Design notes: a minibinder for a FeoA-like domain protein

The target was the ferrous iron transporter FeoA-like domain-containing protein from a Planctomycetota bacterium.

Target sequence: MSPSEPSLATLALNHRGIVREVVGNGAAADRLRELGLTRGTSVELLRQAPFGGPMIFSLRGYQLCLRPTEAAKVLVGLSTSPQ

Starting binder sequence: PSPEDEPIYKNFKHNLEVLEQFLKDAMKELEKKDKKGLLSKKQVEVIRELIKKAEKVLKEAKKLAKEKADPKEIRRRIEVIIDYIDIIDELLNQ

A model of the two together, with the target as the first chain:
């Protein structure tokens, strides 16, 4: 996993990413997958408080709150141009 | 049906844990900045009250999630907490 690969933590406000994988094999990663962060899931960043506050995403018709450090573990493909 | 509702309540529990940790960290940061004289007396009062209000709504949301109440009611409370957090974060780090 390259440090420069796109993740949910690098997603711009109101942009979408398609989940590629969740990094890791421990309980934390398993929990993220159980929350719906699985390959192919479309995820949109709705809100981000500055200064390390929670990031709020939309996926599968509901909202999911992640810490930036959690969001960084979720790698995404940015198949569409940022708008 | 109840089995398909289980993943949504895991999501709520996770969201509330993330929001709760933020509120705890915000209170610590508020106290730290207060001790350093980086905030006015009025600013400290406003931020503390906002944190307390958000914590009250968080407690309500946790109870509703534990009871597996109507998801709309839980979402409403989570949205209110997030609104408080946006304001707290802005004021605390202005």
């Amino acid at each position: 996993m390259s440090p420069s690969e796109p993740s949910l933590a690098t997603l711009a406000l109101n942009h979408r990413g398609i989940v590629r994988e969740v990094v890791g094999n421990g309980a934390a990663a398993d929990r993220l997958r159980e929350l719906g962060l699985t390959r192919g899931t479309s995820v949109e960043l709705l809100r981000q408080a500055p200064f390390g506050g929670p990031m709020i995403f939309s996926l599968r018709g509901y909202q999911l709150c992640l810490r930036p450090t959690e969001a960084a573990k979720v790698l995404v493909g940015l198949s569409t141009s940022p708008q | 049906p109840s089995p398909e509702d289980e993943p949504i309540y895991k999501n709520f529990k996770h969201n509330l844990e993330v929001l709760e940790q933020f509120l705890k960290d915000a209170m610590k940061e508020l106290e730290k900045k207060d001790k350093k004289g980086l905030l006015s007396k009025k600013q400290v009062e406003v931020i503390r009250e906002l944190i307390k209000k958000a914590e009250k709504v968080l407690k309500e949301a946790k109870k509703l999630a534990k009871e597996k109440a109507d998801p709309k009611e839980i979402r409403r409370r989570i949205e209110v907490i997030i609104d408080y957090i946006d304001i707290i974060d802005e004021l605390l780090n202005q």

Every structure and every effect on binding described here was computed by a structure prediction model from how it judged the interface; nothing was measured.

1. Introducing Lys10→Phe into the starting design, which served as the first reference, was predicted to raise binding to the target. Residue 10 sits in helix 1 of the binder. Lys10 had only grazed the target's Glu34 and Leu35, whereas Phe10 lay firmly against both. A likely reason is that a large nonpolar ring suits Leu35 better than a charged, flexible chain does. The edit was kept, and this design became the reference.

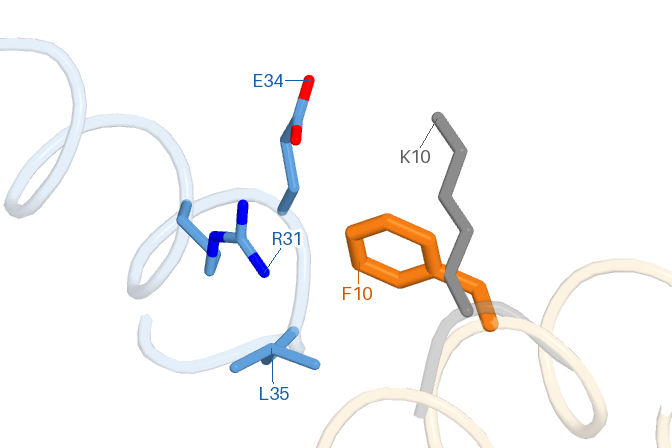
Close-up of Lys10→Phe, with the old side chain in gray, the new one in orange and the target's Arg31, Glu34 and Leu35 in blue. Here and below, any dashes link polar atoms that lie close in one sampled model; the text follows the consensus of the predictions, so the two can differ.

2. When introduced into this binder, Asn15→His was computed to impair binding to the target severely. Asn15, in helix 1, had hydrogen-bonded through its side chain to the target's backbone at Gln63 and Cys65, while also touching Leu64 and Cys65. With His15 the model found no placement it could trust, so the new contacts cannot be read. Perhaps the bulkier ring could not stand in for the small amide. The reference stayed as it was.

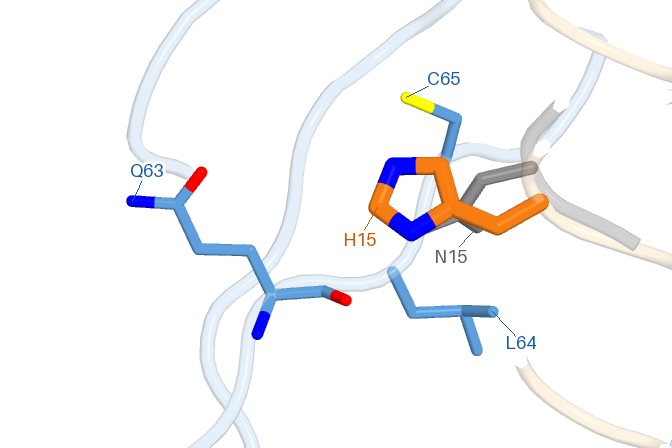
Close-up of Asn15→His, with the target's Gln63, Leu64 and Cys65.

3. The binder with Asn15→Leu was expected to bind the target far less avidly than the reference. The same two hydrogen bonds to the target's backbone were at stake. Leucine is close to asparagine in size but has no polar group in its side chain, so it could not have made them, which probably contributed to the loss. Again no reliable pose emerged. The edit was dropped.

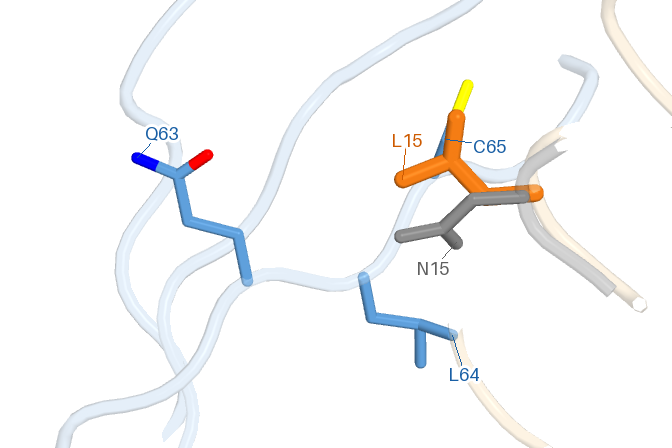
Close-up of Asn15→Leu, with the target's Gln63, Leu64 and Cys65.

4. As for Gln21→Asp, the binder ended up binding better, by the model's prediction. Residue 21 is further along helix 1, where Gln21 had made only slight contact with the target's Arg67. Asp21 formed a salt bridge with it, and the gain plausibly came from pairing opposite charges. Elsewhere, the binder's Phe10 now also touched Arg31, and its Leu19 reached Pro54. This design became the reference.

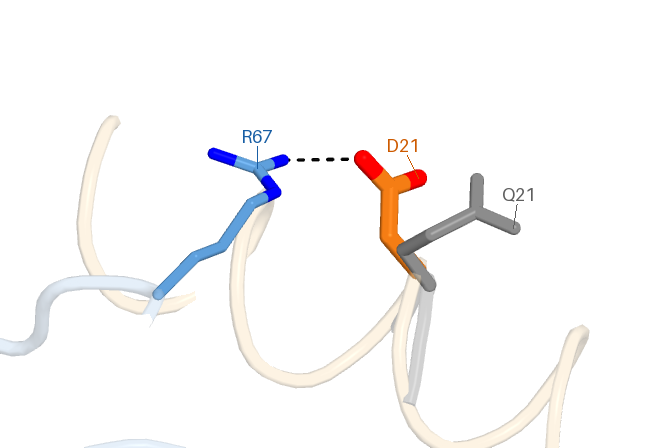
Close-up of Gln21→Asp, with the target's Arg67.

5. Given Phe10→His, the design was expected to fall short of the reference in binding the target. Phe10 had been resting against the target's Arg31, Glu34 and Leu35. His10 lost Arg31 and kept only light contact with the other two. The smaller, more polar ring probably covered this patch less well. Phe10 was retained.

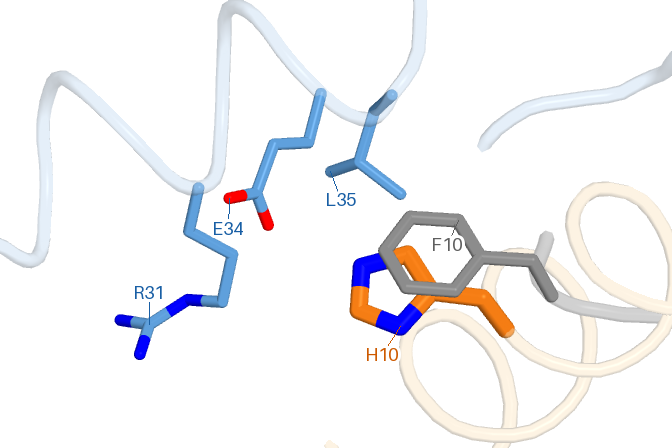
Close-up of Phe10→His, with the target's Arg31, Glu34 and Leu35.

6. Binding affinity following Glu17→His together with Asp89→Glu turned out lower in the prediction. In helix 1, Glu17 had formed a salt bridge with the target's Arg31; His17 held no steady contact. In helix 3, Asp89 had touched Ala49, Pro50 and Phe51 and hydrogen-bonded to the backbone of Phe51, while Glu89 merely brushed Phe51. Glutamate keeps the charge but is longer, which may have upset a close fit. The two edits were not separated, and neither was kept.

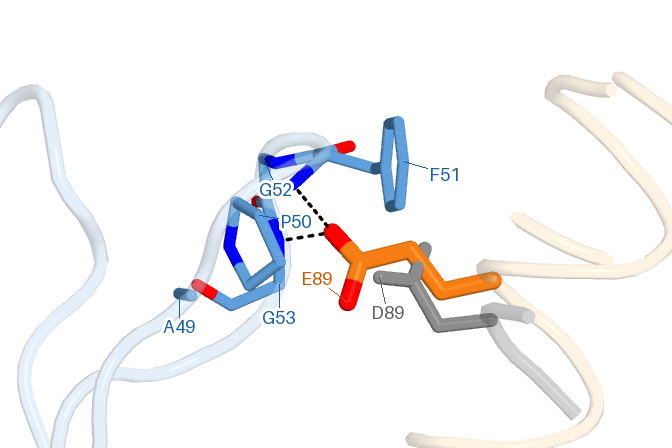
Close-up of Asp89→Glu, with the target's Ala49, Pro50, Phe51, Gly52 and Gly53.

7. Introducing Leu19→Tyr was predicted to lower binding to the target by a wide margin. Leu19, in helix 1, had lain against the target's Pro54 and Cys65. Tyr19 kept Cys65 but lost Pro54, and two neighbors slipped as well: Phe10 left Arg31 and Val18 left Arg67. The larger side chain may simply have been too big for the space leucine filled. The reference was unchanged.

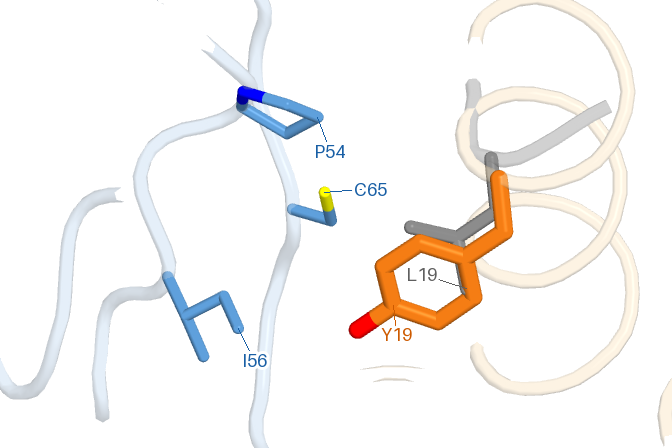
Close-up of Leu19→Tyr, with the target's Pro54, Ile56 and Cys65.

8. When introduced into this binder, Glu90→Asp was computed to impair binding to the target. Residue 90 is in helix 3, and neither version held a steady contact with the target. The one recorded change was distant: the binder's Leu19 lost its contact with Pro54. The contacts at position 90 do not explain the result. Glu90 stayed.

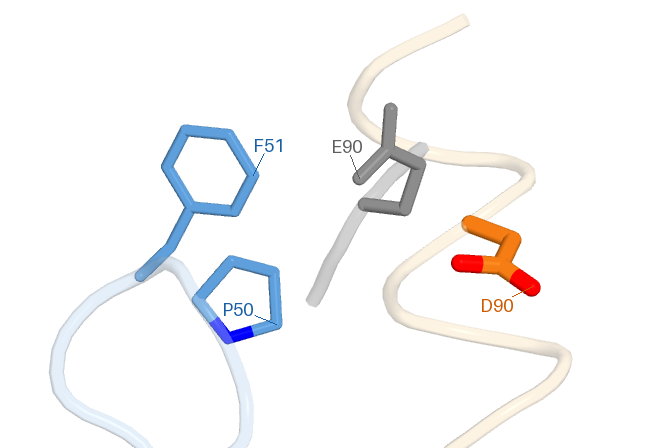
Close-up of Glu90→Asp, with the target's Pro50 and Phe51.

9. The binder with Gln94→Phe was expected to bind the target less avidly than the reference. Residue 94 is the binder's last, in a loop after helix 3. Gln94 had made no steady contact, and Phe94 gained only a glancing one with the target's Phe51. That small addition does not account for the drop. The edit was not carried forward.

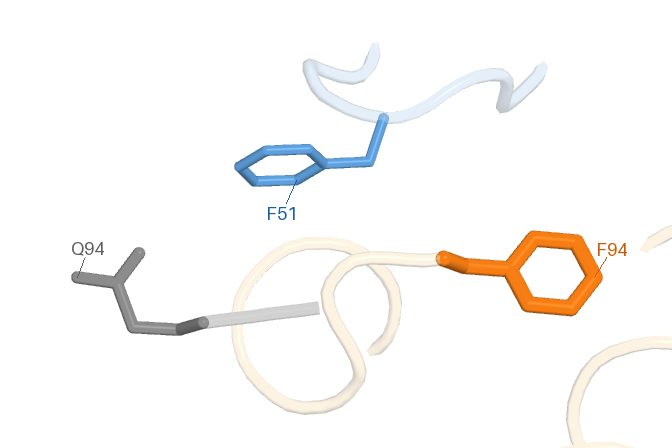
Close-up of Gln94→Phe, with the old binder laid onto the new pose and the target's Phe51.

10. As for Asp89→Leu, the binder ended up binding about as well as before, according to the model. Leu89 kept its contact with the target's Phe51 but gave up Ala49, Pro50 and the hydrogen bond to the backbone of Phe51. Other contacts shifted: Asp21 exchanged its salt bridge with Arg67 for a hydrogen bond from its own backbone, and Phe22 moved onto Arg67. Nonpolar contact with Phe51 may have offset the lost polar one. With no gain, Asp89 remained in the reference.

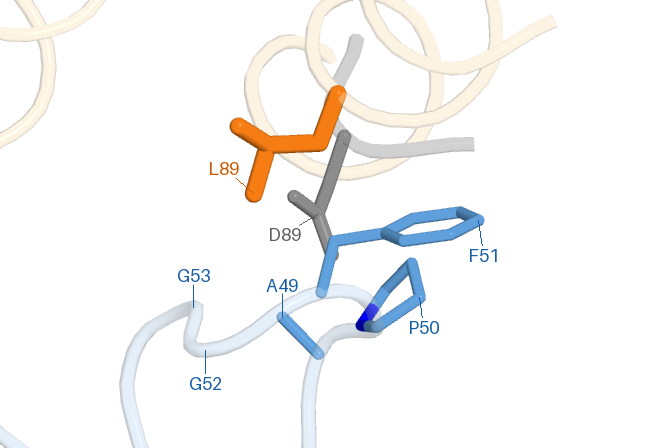
Close-up of Asp89→Leu, with the target's Ala49, Pro50, Phe51, Gly52 and Gly53.

11. Given Asp83→Asn, the design was expected to fall short of the reference in binding the target. Asp83, in helix 3, had formed a salt bridge with the target's Arg47. Asn83, nearly the same size, still hydrogen-bonded to that arginine but carried no charge. Losing the charge pairing is the probable cause. Asp83 was kept.

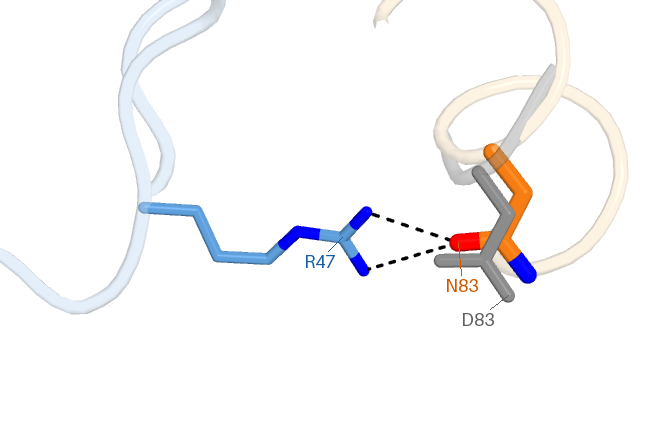
Close-up of Asp83→Asn, with the target's Arg47.

12. Binding affinity following Glu17→Pro together with Arg75→Tyr turned out much lower in the prediction. Pro17 lost the salt bridge with the target's Arg31 and only skimmed Arg67. In helix 3, Arg75 had made no steady contact, while Tyr75 settled against Tyr62. That new aromatic contact did not rescue the pair. Proline cannot supply the negative charge Arg31 had been paired with, though the share of each edit is unknown. Both were dropped.

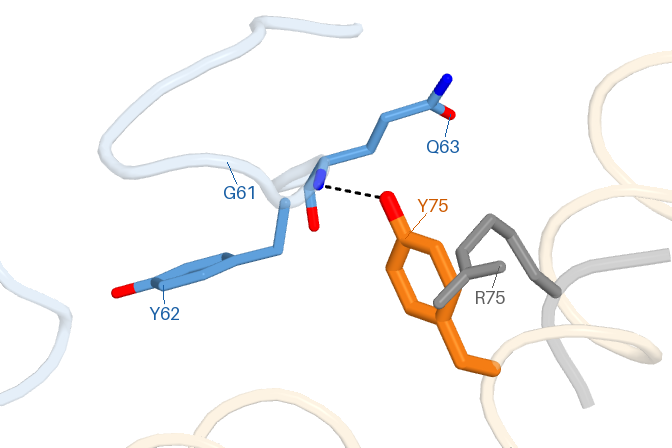
Close-up of Arg75→Tyr, with the target's Gly61, Tyr62 and Gln63.

13. Introducing Asp25→Asn, Glu49→Ser, Ile82→Val and Asp86→Glu together was predicted to raise binding to the target. Residues 25 and 49, in helices 1 and 2, had no steady contact before or after. In helix 3, Val82 kept the contacts of Ile82 with the target's Arg47 and Ile56, and Glu86 kept the salt bridge with Arg47 while also touching Ala49. The longer acidic chain may have helped, but no single edit can be credited. All four were carried into the new reference.

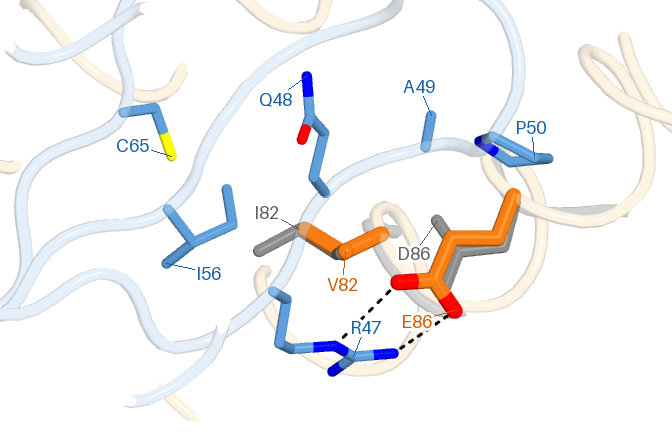
Close-up of Ile82→Val and Asp86→Glu, with the target's Arg47, Gln48, Ala49, Pro50, Ile56 and Cys65.

14. When introduced into this binder, Phe10→Ile, Glu17→Gln, Val18→Tyr and Asp89→Asn together were computed to impair binding to the target severely. Ile10 only grazed Arg31 and Leu35, and Gln17, being neutral, lost the salt bridge with Arg31. Tyr18 still touched Pro54, Cys65 and Arg67, and Asn89 still reached Phe51. Weaker contact at positions 10 and 17 may have contributed, but the edits cannot be told apart. None was kept.

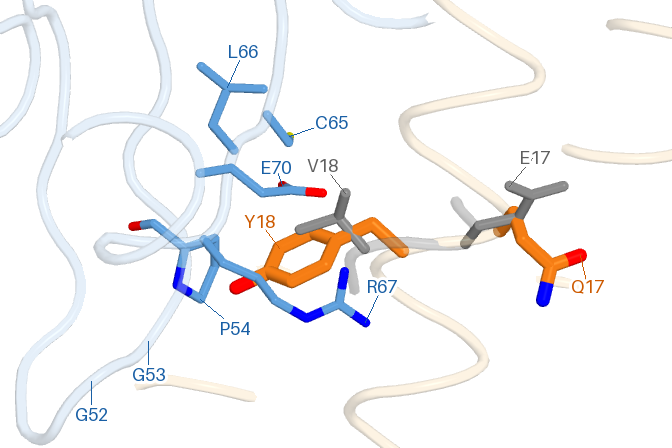
Close-up of Val18→Tyr and Glu17→Gln, with the target's Gly52, Gly53, Pro54, Cys65, Leu66, Arg67 and Glu70.

15. The binder with Ile8→Met, Val18→Ala, Glu86→Tyr and Asn93→Asp was expected to bind the target far less avidly than the reference. Met8 lost the contact of Ile8 with the target's Tyr62, and Ala18, a smaller residue, only skimmed Cys65 and Arg67. Tyr86 stayed on Ala49 but could not form the salt bridge with Arg47. Asp93 still touched Phe51. Several contacts weakened at once, so the blame cannot be divided. The reference stood.

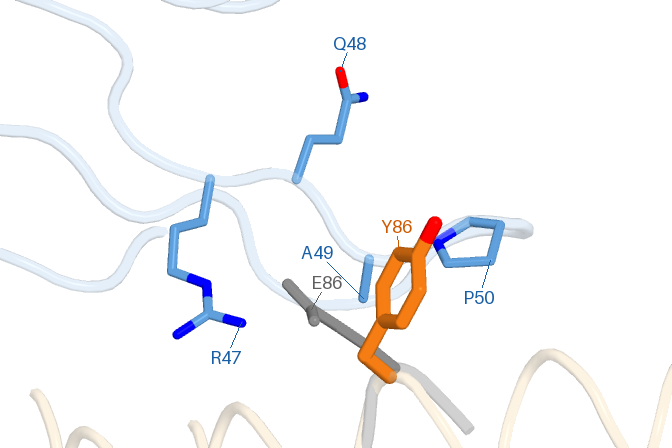
Close-up of Glu86→Tyr, with the target's Arg47, Gln48, Ala49 and Pro50.

16. As for Asn11→Ile with Glu45→Lys, the binder ended up binding better, by the model's prediction. In helix 1, Asn11 had made light contact with the target's Leu35 and Tyr62; Ile11 lay closely against both. Residue 45, in helix 2, touched nothing on the target in either form. A nonpolar side chain suits Leu35 and Tyr62, so Ile11 is the likelier contributor, although the pair was never split. Both edits entered the reference.

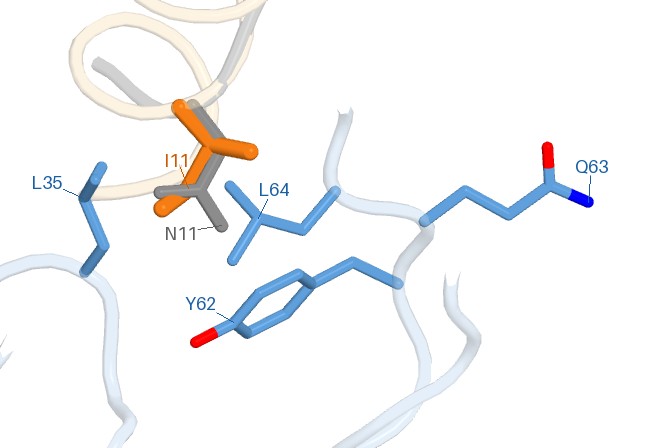
Close-up of Asn11→Ile, with the target's Leu35, Tyr62, Gln63 and Leu64.

17. Given Phe10→Pro and His14→Tyr, the design was expected to equal the reference in binding the target. Pro10 kept only faint contact with Arg31 and Leu35. Tyr14 gave up the hydrogen bond of His14 to the backbone of Cys65, but touched Arg31 and Leu35 and hydrogen-bonded to the target's Glu70. Asp89 lost its contacts with Ala49 and Phe51. The new contacts of Tyr14 may have balanced these losses. The reference was not replaced.

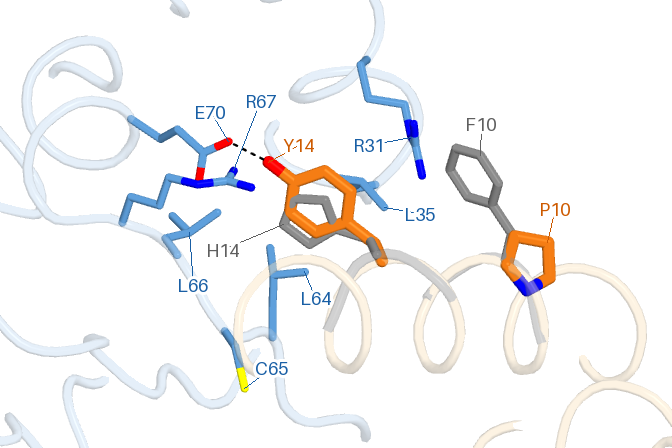
Close-up of His14→Tyr and Phe10→Pro, with the target's Arg31, Leu35, Leu64, Cys65, Leu66, Arg67 and Glu70.

18. Binding affinity following Ile11→Lys, Glu17→Arg, Glu86→Phe and Asn93→Gly turned out lower in the prediction. Lys11 kept Leu35 but lost Tyr62. Arg17 carried the same charge as the target's Arg31 and could not pair with it. Phe86 spread over Arg47, Gln48 and Ala49 without a salt bridge, and Gly93 barely met Phe51. Lost charge pairing may have mattered, but the shares are unresolved. None of the four was adopted.

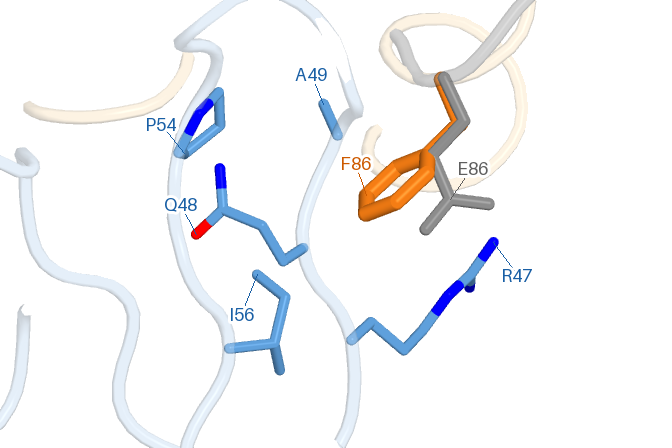
Close-up of Glu86→Phe, with the target's Arg47, Gln48, Ala49, Pro54 and Ile56.

The best design was therefore the one reached with Asn11→Ile and Glu45→Lys, on top of the earlier retained edits. Its predicted binding was far stronger than that of the starting design.

Best binder sequence: PSPEDEPIYFIFKHNLEVLEDFLKNAMKELEKKDKKGLLSKKQVKVIRSLIKKAEKVLKEAKKLAKEKADPKEIRRRIEVIVDYIEIIDELLNQ

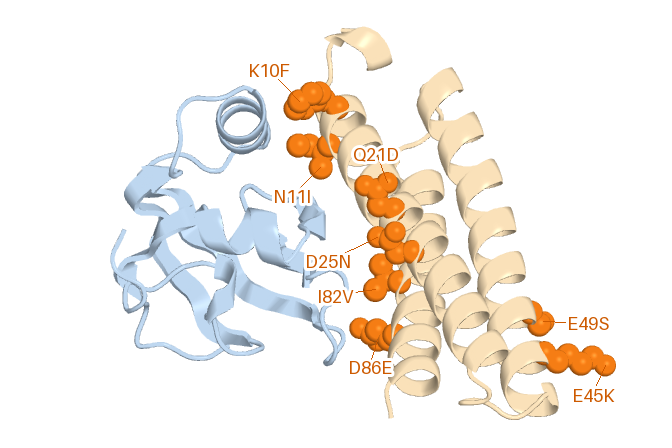
The whole complex, with the target in pale blue, the binder in pale orange and the side chains that differ from the start as orange spheres.

What this target wants from a binder, as far as the predictions go, is two helices with distinct roles. In helix 1, they favor Asn15 most clearly, for its side-chain hydrogen bonds to the target's backbone; both replacements cost heavily. Leu19 should stay compact and nonpolar. Position 10 favors a large aromatic side chain near Leu35, though proline was tolerated alongside Tyr14. Position 11 appears to favor a nonpolar residue, and position 21 an acid facing Arg67. An acid at position 17, facing Arg31, looks worth keeping, but it was only ever changed in company.

In helix 3, the predictions favor an acid at position 83 for Arg47; a neutral look-alike was weaker. Glu86 probably serves the same arginine, again without isolated proof. Position 89 is more forgiving, since leucine matched aspartate. Best avoided are the loss of acids facing the target's arginines, bulk at position 19, and the assumption that residues without contacts are free to change: Glu90→Asp was predicted to weaken binding for no visible reason.